User: The target is the phage major tail tube protein from Sporomusaceae.
Target sequence: MAKNEIPELLQDFRVYESGSSDVKGIVDAQLPSLEALTETVKGAGIGGEYDAPVTGHYKSMTLGLKYRTITDFLLGLSAPKVHELELRGGIQSQDGASGTIRTIPVRVATRCRPKKTDPGKFEVGAGSDASNEFEVTYLKITLDGADKIEIDKINYICVIDGVDYLAELREAIM
Starting binder, the first reference: SDDSMTIKIKLKDDGYVKIKIKAPNIDIPKTAKIVFKILTENMGISKEEALDVVLQLIEMIPNQ

Predicted structure:
Amino acid sequence: MAKNEIPELLQDFRVYESGSSDVKGIVDAQLPSLEALTETVKGAGIGGEYDAPVTGHYKSMTLGLKYRTITDFLLGLSAPKVHELELRGGIQSQDGASGTIRTIPVRVATRCRPKKTDPGKFEVGAGSDASNEFEVTYLKITLDGADKIEIDKINYICVIDGVDYLAELREAIM
Amino acid sequence: SDDSMTIKIKLKDDGYVKIKIKAPNIDIPKTAKIVFKILTENMGISKEEALDVVLQLIEMIPNQ
Repeated sequence: MAKNEIPELLQDFRVYESGSSDVKGIVDAQLPSLEALTETVKGAGIGGEYDAPVTGHYKSMTLGLKYRTITDFLLGLSAPKVHELELRGGIQSQDGASGTIRTIPVRVATRCRPKKTDPGKFEVGAGSDASNEFEVTYLKITLDGADKIEIDKINYICVIDGVDYLAELREAIM
Repeated sequence: SDDSMTIKIKLKDDGYVKIKIKAPNIDIPKTAKIVFKILTENMGISKEEALDVVLQLIEMIPNQ
């Protein structure tokens, strides 16, 4: 995304399983996020205090999918295996200097395992609120054709804007 | 920079760890390695949990 661009809204997205199988019926996707440590961060370069949860209550790197209603896709994604899910979408962006609008392609590639599948409820005339929740072990985010984030919890990879933050750890445990 | 980096980790009563880092310039890859080793070797925290702590720490430490 160019430095003067102002992201306004996500225009459209689709979810694909294993690169090509369109997962239909999805109305909403909650992308993986890293949960920030506590609010107290003191001074860069000299020191800092950071609080982190230790327990397996971590919700970092979860993926959520919501469906209009229960579908074969939702039920298939509940299978206890690793699913390769890729979200492909576009962000409408406006050039702050010129006002020109363009669509920035976004890809979010994941490898994930089901954590929770909610088939929703049968309610005449209303959406069922069916959903999948996944634990994500691999995440790659590509913006405008450039890889911005790649995290692999199995292989100890964390590359953000080309910087390999786990290189020393990975070397130490090989 | 190895000689000037101090990392202290304290387990708190609420299930959180407090991580203090003192260095003239924080070497994030080295810090990640040291924190992971302290969590797993000295504090008995699982590798999976320690990696999650390290990943969150990487996001929080400022880069200039």
All the structures and binding effects here are computed estimates, and only experiments could confirm them.

If Asn25 to Ser, Gln56 to Tyr and Met60 to Ala went into the binder, would the complex with the target be more or less stable?

Reply: About equally stable, by prediction, so the reference stays. Asn25, in a loop, has no steady target contact, and Ser only grazes the target's Ile46. On the second helix, Gln56 rests on target Leu37 and Tyr58; Tyr keeps Tyr58 and swaps Leu37 for Ala52 and Pro53. Met60 touches target Leu37 and Tyr50, and the smaller Ala keeps only Tyr50. Contacts gained and lost may roughly cancel.

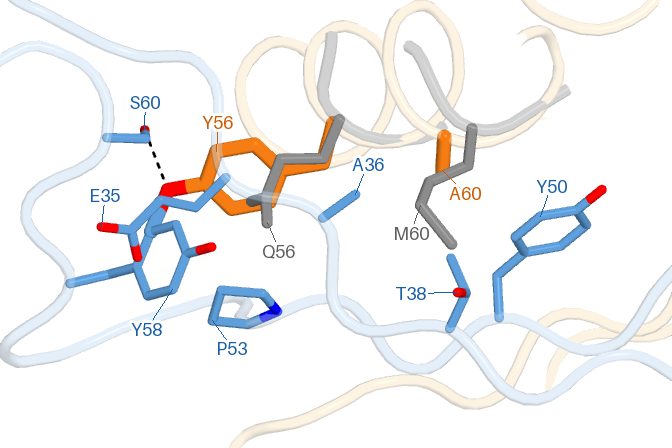
Binder swaps Gln56 to Tyr and Met60 to Ala, old side chains gray and new ones orange, near target Tyr50, Pro53 and Tyr58 in blue. In every panel, a dashed line is a polar contact in that particular model; the text goes by what most predictions agree on, which may be fewer bonds.

User: Is the mutant with Ile21 to Val, Ala32 to Lys and Asp52 to Pro something I'd regret ordering, binding-wise?

Reply: Probably; binding is predicted to get much worse, and the reference stands. Ile21, on the binder's second strand, pairs through its backbone with target Gly48 and lays its side chain on Tyr50. Ala32 sits lightly by target Tyr165 and Leu166, while Asp52 touches Tyr58 and forms a salt bridge with Lys153. The mutant has no reliable predicted placement, so its new contacts can't be read. Proline tends to disrupt helices and can't replace Asp's charge, which may contribute.

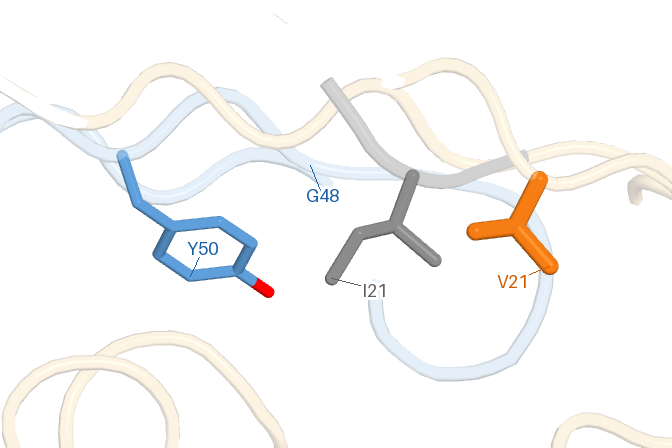
Ile21 to Val, laid onto the earlier design's pose, with target Gly48 and Tyr50.

User: What do Ile28 to Arg, Glu48 to Val and Leu57 to Met do to the strength of the complex?

Reply: They weaken it greatly, according to the model, so nothing carries forward. In the reference, Ile28 on the first helix rests on target Tyr165, and Leu57 on the second helix covers Tyr50. Glu48 sits near target Glu135, a like charge. The mutant's position on the target is too uncertain to interpret. One plausible problem is Arg28, which puts a charge where a greasy side chain had been.

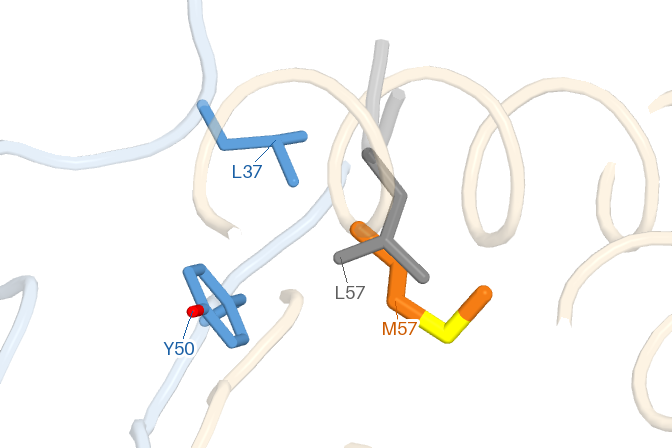
Leu57 to Met, laid onto the earlier design's pose, with target Leu37 and Tyr50.

User: Does combining Val17 to Ala, Glu59 to Phe and Met60 to Gln compromise recognition of the target?

Reply: No, recognition is predicted to improve, and this mutant becomes the reference. Ala17, on the second strand, keeps the backbone hydrogen bond with target Ala52 but loses Val17's side-chain contacts with Ala52 and Val54. On the second helix, Glu59 touches only target Leu34; Phe59 adds Ile151 and Ile160. Gln60 retains Met60's contacts with Leu37 and Tyr50, while unchanged Glu49 lets go of Thr55. Phe's larger nonpolar surface may help, though the swaps weren't separated.

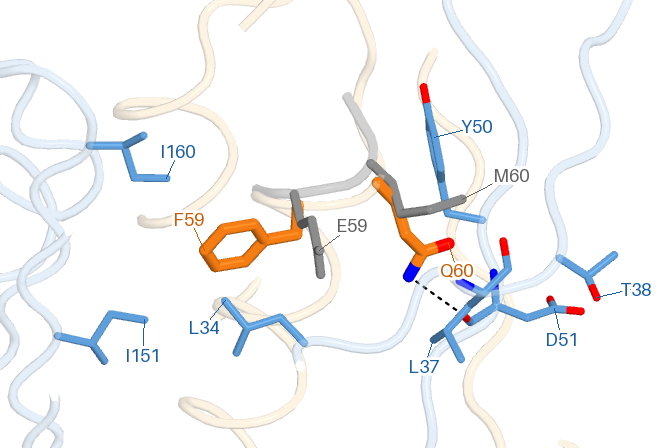
Met60 to Gln and Glu59 to Phe in the binder, with target Leu34, Leu37, Tyr50, Ile151 and Ile160.

User: If Ile21 to Asn, Pro29 to His and Leu57 to Arg went into the new reference, would the complex be more or less stable?

Reply: Much less stable, by prediction; the reference is unchanged. Ile21 and Leu57 both place nonpolar side chains on target Tyr50, and Ile21's backbone also bonds with Gly48. Pro29, at the start of the first helix, rests on target Tyr165 and Glu168. No dependable docked arrangement emerges for the mutant. Polar Asn and charged Arg are probably poor replacements for two greasy contacts on the same tyrosine.

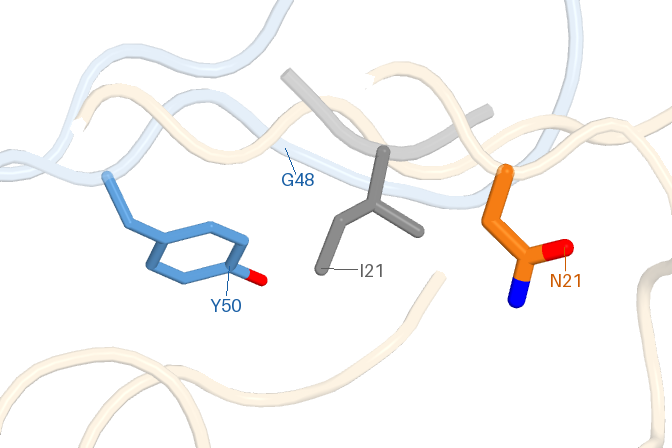
Ile21 to Asn, laid onto the earlier design's pose, with target Gly48 and Tyr50.

User: Is Gly15 to Trp, with Glu49 to Leu and Phe59 to Ile, something I'd regret ordering?

Reply: Probably; the predicted loss of binding is large, and the reference holds. Gly15, on the second strand, forms a backbone hydrogen bond with target Val54. Glu49 lies lightly against Val54, Thr55 and Gly56, and Phe59 covers Leu34, Ile151 and Ile160. The mutant's interface can't be modelled with confidence. Trp is far bulkier than Gly and may not fit beside that backbone pairing, but the other two swaps could matter as well.

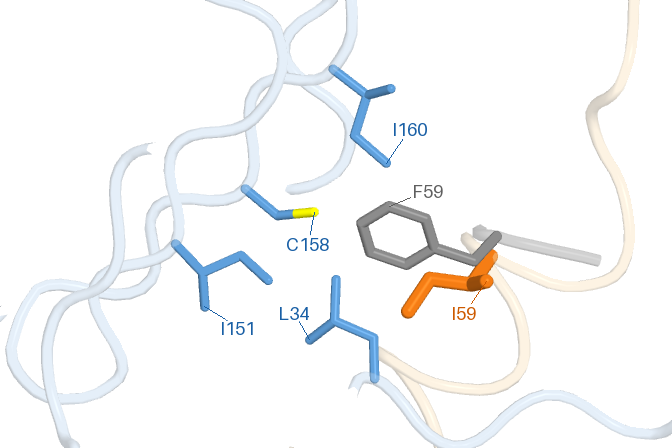
Phe59 to Ile in the binder, with target Leu34, Ile151, Cys158 and Ile160.

User: What do Tyr16 to Phe, Ile21 to Arg and Leu55 to Glu do to the strength of the complex?

Reply: They are predicted to weaken it severely, leaving the reference in place. Tyr16 lies over target Asp51, Ala52, Pro53 and Tyr58. Ile21 meets Gly48 and Tyr50, and Leu55 on the second helix touches Ile151, Lys153 and Cys158. The model can't settle where the mutant sits. Tyr to Phe removes only a hydroxyl; the likelier trouble is a charge at each of two nonpolar positions.

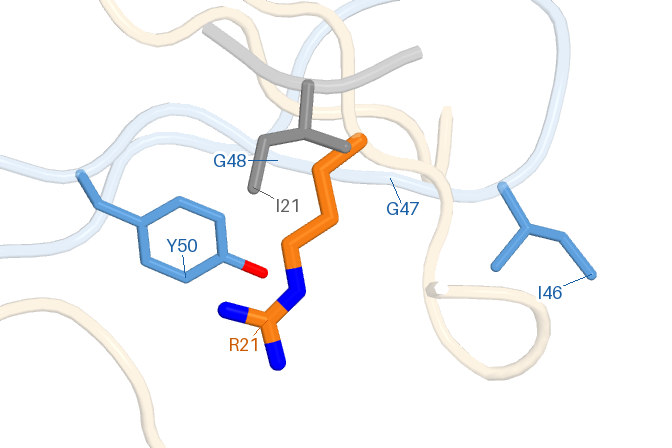
Ile21 to Arg, laid onto the earlier design's pose, with target Ile46, Gly47, Gly48 and Tyr50.

User: Does the mutant with Ile28 to Tyr, Gln60 to Glu and Ile61 to Thr compromise recognition of the target?

Reply: Yes, recognition is badly compromised in the prediction, so the swaps are dropped. Ile28 rests on target Tyr165, Gln60 on Leu37 and Tyr50, and Ile61 on Tyr50. The mutant's contacts are unresolved. Glu60 brings a negative charge to a spot beside a nonpolar leucine and an aromatic ring, a possible cost, as is the loss of greasy surface at Thr61.

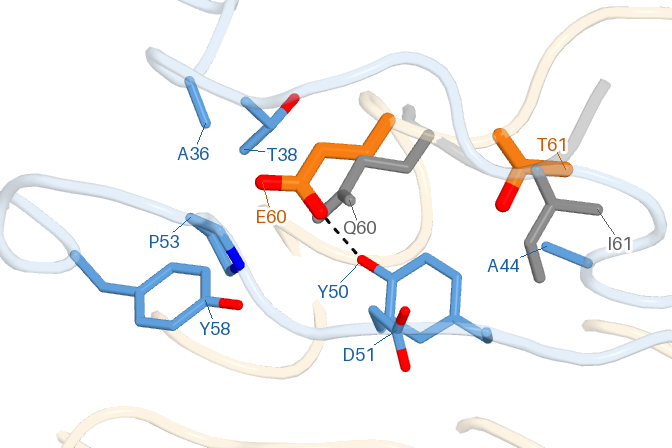
Gln60 to Glu and Ile61 to Thr in the binder, with target Ala36, Tyr50, Asp51 and Tyr58.

User: If Ala17 to Val, Lys33 to Leu and Gln56 to Ala went into the binder, would the complex be more or less stable?

Reply: About equally stable, by prediction, so the reference stays. Val17 keeps the backbone bond with target Ala52 and touches Val54 again. Leu33, on the first helix, loses Lys33's salt bridge with target Glu168 but still covers Glu168, Leu169 and Ala172. Ala56 trades Leu37 and Pro53 for Tyr58. Elsewhere, Gln60 gains Ala36 and Lys12 loses its salt bridge with Asp51. Leu33's nonpolar contacts may offset the missing charge pair.

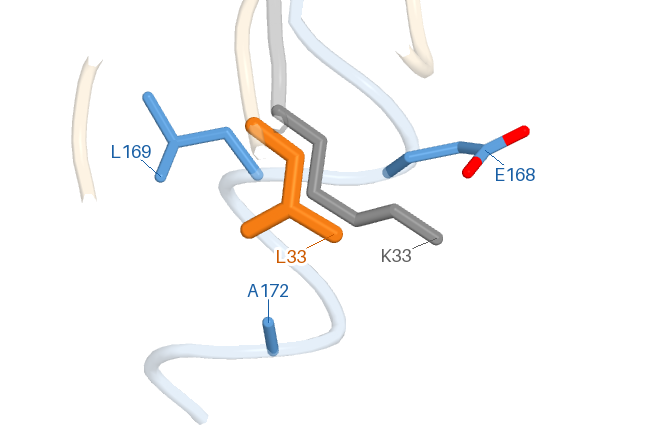
Lys33 to Leu in the binder, with target Glu168, Leu169 and Ala172.

User: Is the mutant with Ala17 to Val, Lys33 to Leu and Gln60 to Met something I'd regret ordering?

Reply: Not really; predicted binding is essentially unchanged, and so is the reference. Val17 regains side-chain contact with target Ala52 and Val54. Leu33 again gives up the salt bridge with Glu168 while holding the same three residues. Met60 keeps Gln60's contacts with Leu37 and Tyr50 and adds Ala36. These extra contacts bring no predicted gain, perhaps because they only balance the lost charge pair.

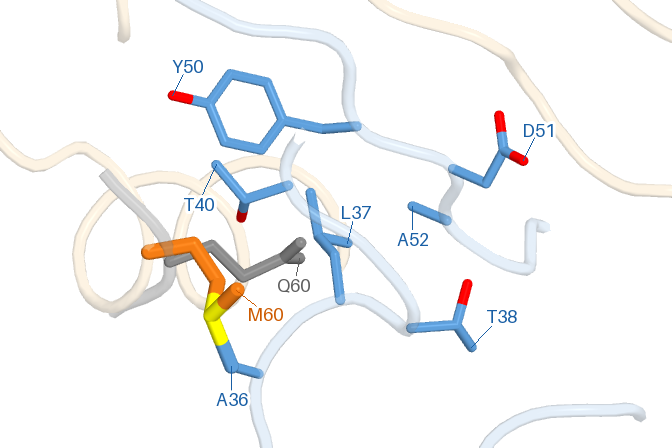
Gln60 to Met in the binder, with target Ala36, Leu37, Tyr50 and Ala52.

User: What do Gly15 to Phe, Asp52 to Gln and Leu55 to Tyr do to the strength of the complex?

Reply: They weaken it greatly, the prediction says, and the reference remains. Gly15 pairs with target Val54 through its backbone, Asp52 forms the salt bridge with Lys153, and Leu55 touches Ile151, Lys153 and Cys158. The mutant yields no trustworthy interface. Neutral Gln can't supply the charge that Lys153 pairs with, a likely cost, though the two added aromatic rings may also be hard to fit.

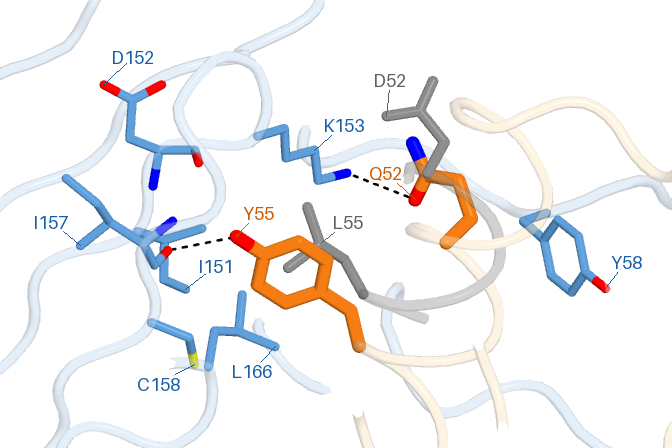
Leu55 to Tyr and Asp52 to Gln in the binder, with target Tyr58, Ile151, Lys153 and Cys158.

User: Do Lys30 to His, Leu51 to Phe and Gln56 to Ser compromise recognition of the target?

Reply: Yes, recognition is predicted to be worse, so the reference is kept. Yet His30 gains a hydrogen bond to target Glu168, where Lys30 only grazed it, and Phe51 adds Ile151 and Leu166 to Leu51's contacts with Lys153 and Tyr156. Against that, Ser56 merely brushes the target where Gln56 had settled on Leu37 and Pro53. Lys18 also loses contact with Glu49, and Leu55 with Lys153. The contacts don't clearly account for the decline.

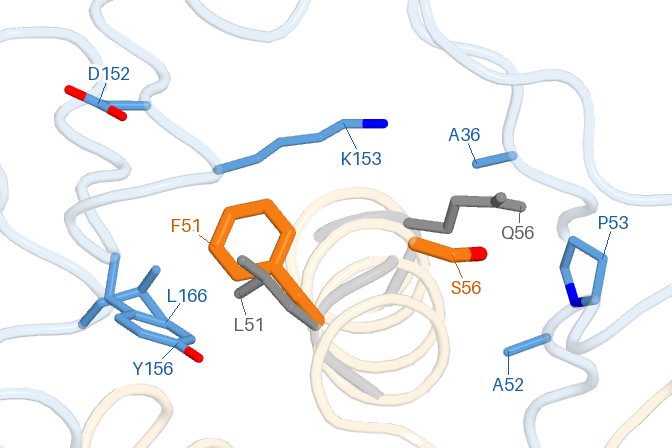
Leu51 to Phe and Gln56 to Ser in the binder, with target Pro53, Lys153, Tyr156 and Leu166.

User: If Ile21 to Met, Asp52 to Glu and Ile58 to Met went into the binder, would the complex be more or less stable?

Reply: Much less stable, by prediction, and the reference stands. Even so, the listed contacts barely move. Met21 still bonds with target Gly48 and touches Tyr50, Glu52 keeps the salt bridge with Lys153 and also reaches Tyr58, and Met58 covers Cys158, Tyr165 and Leu166 as Ile58 did. Only Leu55's contact with Ile151 disappears. That seems too little to explain so large a drop.

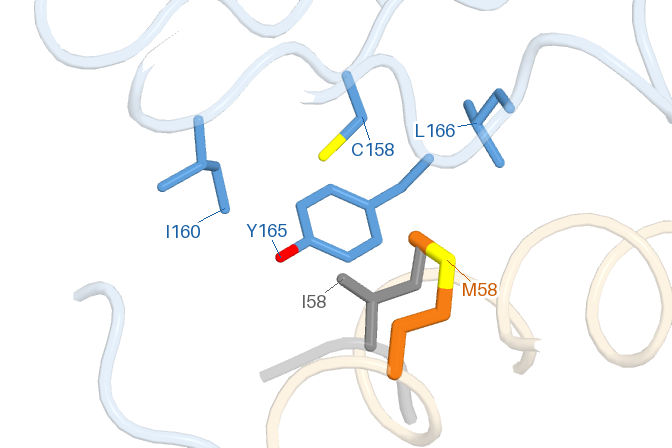
Ile58 to Met in the binder, with target Cys158, Ile160, Tyr165 and Leu166.

User: Is Lys12 to Arg, with Ala23 to Met and Phe36 to Asp, something I'd regret ordering?

Reply: Probably; binding is predicted to get worse, so the reference stays. Arg12 preserves the salt bridge with target Asp51, and Met23 preserves the backbone bond with Ile46. Phe36, on the first helix, covers Tyr156 and Leu169, whereas Asp36 reaches only Leu169. Lys18 also loses Glu49, and Val53 loses Ala52. Replacing an aromatic ring with a small acid in a largely nonpolar patch is a reasonable suspect.

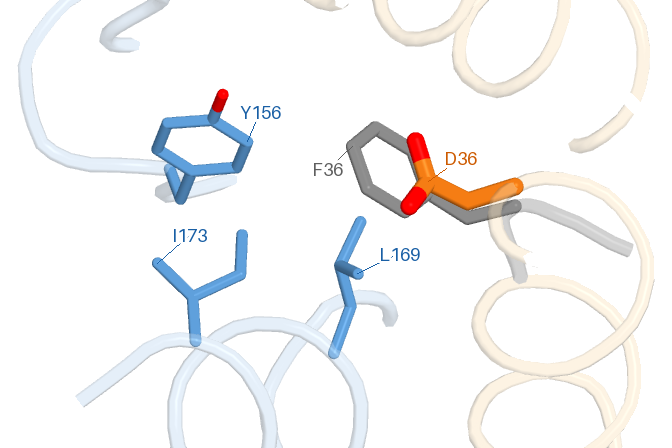
Phe36 to Asp in the binder, with target Tyr156, Leu169 and Ile173.

User: What do Lys33 to Arg, Lys47 to Leu and Asp52 to Phe do to the strength of the complex?

Reply: They are predicted to weaken it greatly; the reference is unchanged. Lys33 forms a salt bridge with target Glu168 and also covers Leu169 and Ala172. Lys47 sits lightly by Tyr156, and Asp52 pairs with Lys153. The mutant can't be placed reliably. Arg keeps the positive charge at position 33, so the loss of Asp52's negative charge looks the more likely problem.

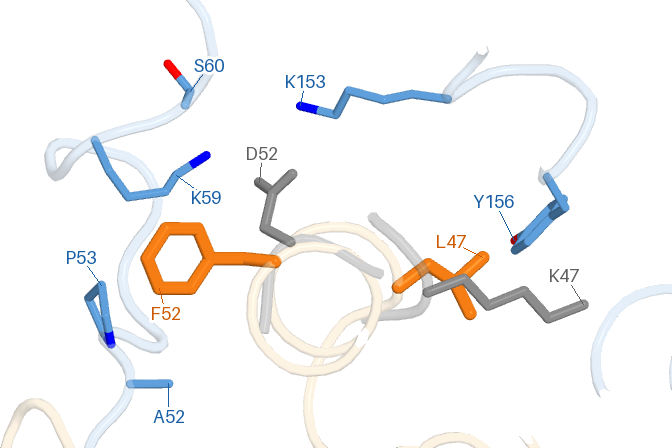
Asp52 to Phe and Lys47 to Leu, laid onto the earlier design's pose, with target Lys59, Lys153 and Tyr156.

User: Does putting Lys22 to Asp, Gln56 to Ala and Pro62 to Leu together compromise recognition of the target?

Reply: No, recognition is predicted to improve, and this mutant becomes the reference. Lys22 only skimmed target Ile46, and Asp22 has no steady contact. Ala56 exchanges Leu37 and Pro53 for Val41. Near the end of the second helix, Pro62 grazed Tyr50, while Leu62 settles on Tyr165. Asp52 regains Tyr58, and Gln64 gains a hydrogen bond and contact with Tyr50. Lys18 loses its salt bridge with Glu49, and Val53 loses Ala52. Leu62's nonpolar contact may help, but the swaps weren't tested apart.

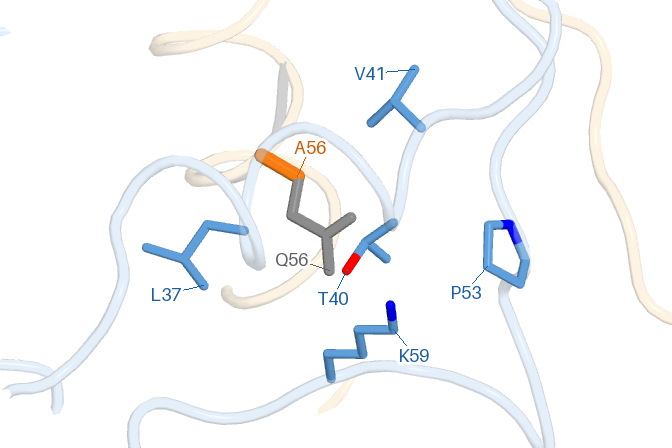
Gln56 to Ala in the binder, with target Leu37, Thr40, Val41 and Pro53.

User: Which design is the overall best, and how does it compare with the start?

Reply: The last reference is, with a predicted improvement over the start that is large. It carries Val17 to Ala, Lys22 to Asp, Gln56 to Ala, Glu59 to Phe, Met60 to Gln and Pro62 to Leu.
Final binder sequence: SDDSMTIKIKLKDDGYAKIKIDAPNIDIPKTAKIVFKILTENMGISKEEALDVVLALIFQILNQ

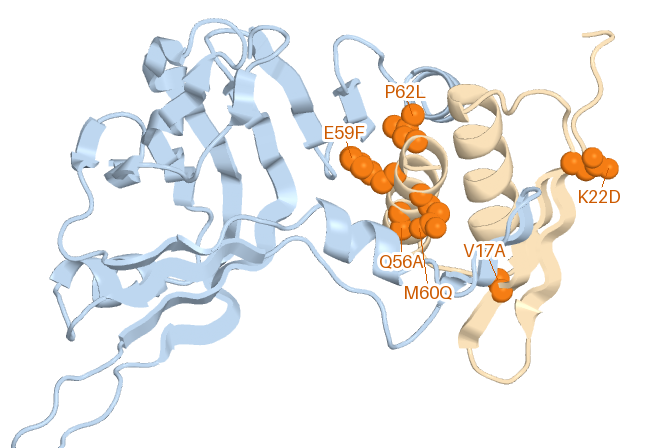
The whole final complex, target pale blue and binder pale orange, with the side chains that differ from the start as orange spheres.

User: So what does this target want from a binder?

Reply: The predictions favor a strand that pairs with the target's edge through its backbone, plus two helices offering mostly nonpolar side chains. On the strand, keep Gly15 and Ile21: every mutant that changed either fared much worse, even when Met21 kept its contacts, though always alongside other swaps. Position 17 tolerates Ala or Val.

On the helices, keep greasy residues at 28, 55, 57, 58 and 61, facing target residues such as Tyr50, Ile151 and Tyr165. Shape seems to matter too, since groups containing Tyr28, Tyr55, Met57 or Met58 also failed. Phe36 and Leu51 are best left alone, and Phe59 and Leu62 both arrived in improved groups.

For charge, keep Asp52 opposite target Lys153; even a group with Glu there fared much worse. Lys33's salt bridge with Glu168 looks dispensable, since Leu33 twice came out about even. Position 60 accepts Gln, Met or Ala, but the group with Glu failed. Position 56 can be small: Ala appeared in an even group and an improved one, Ser in a worse one.

Above all, the predictions advise against charges on the greasy contacts, bulk at Gly15 and proline at position 52. Because swaps were always made in threes, these are leanings about single positions, not proofs.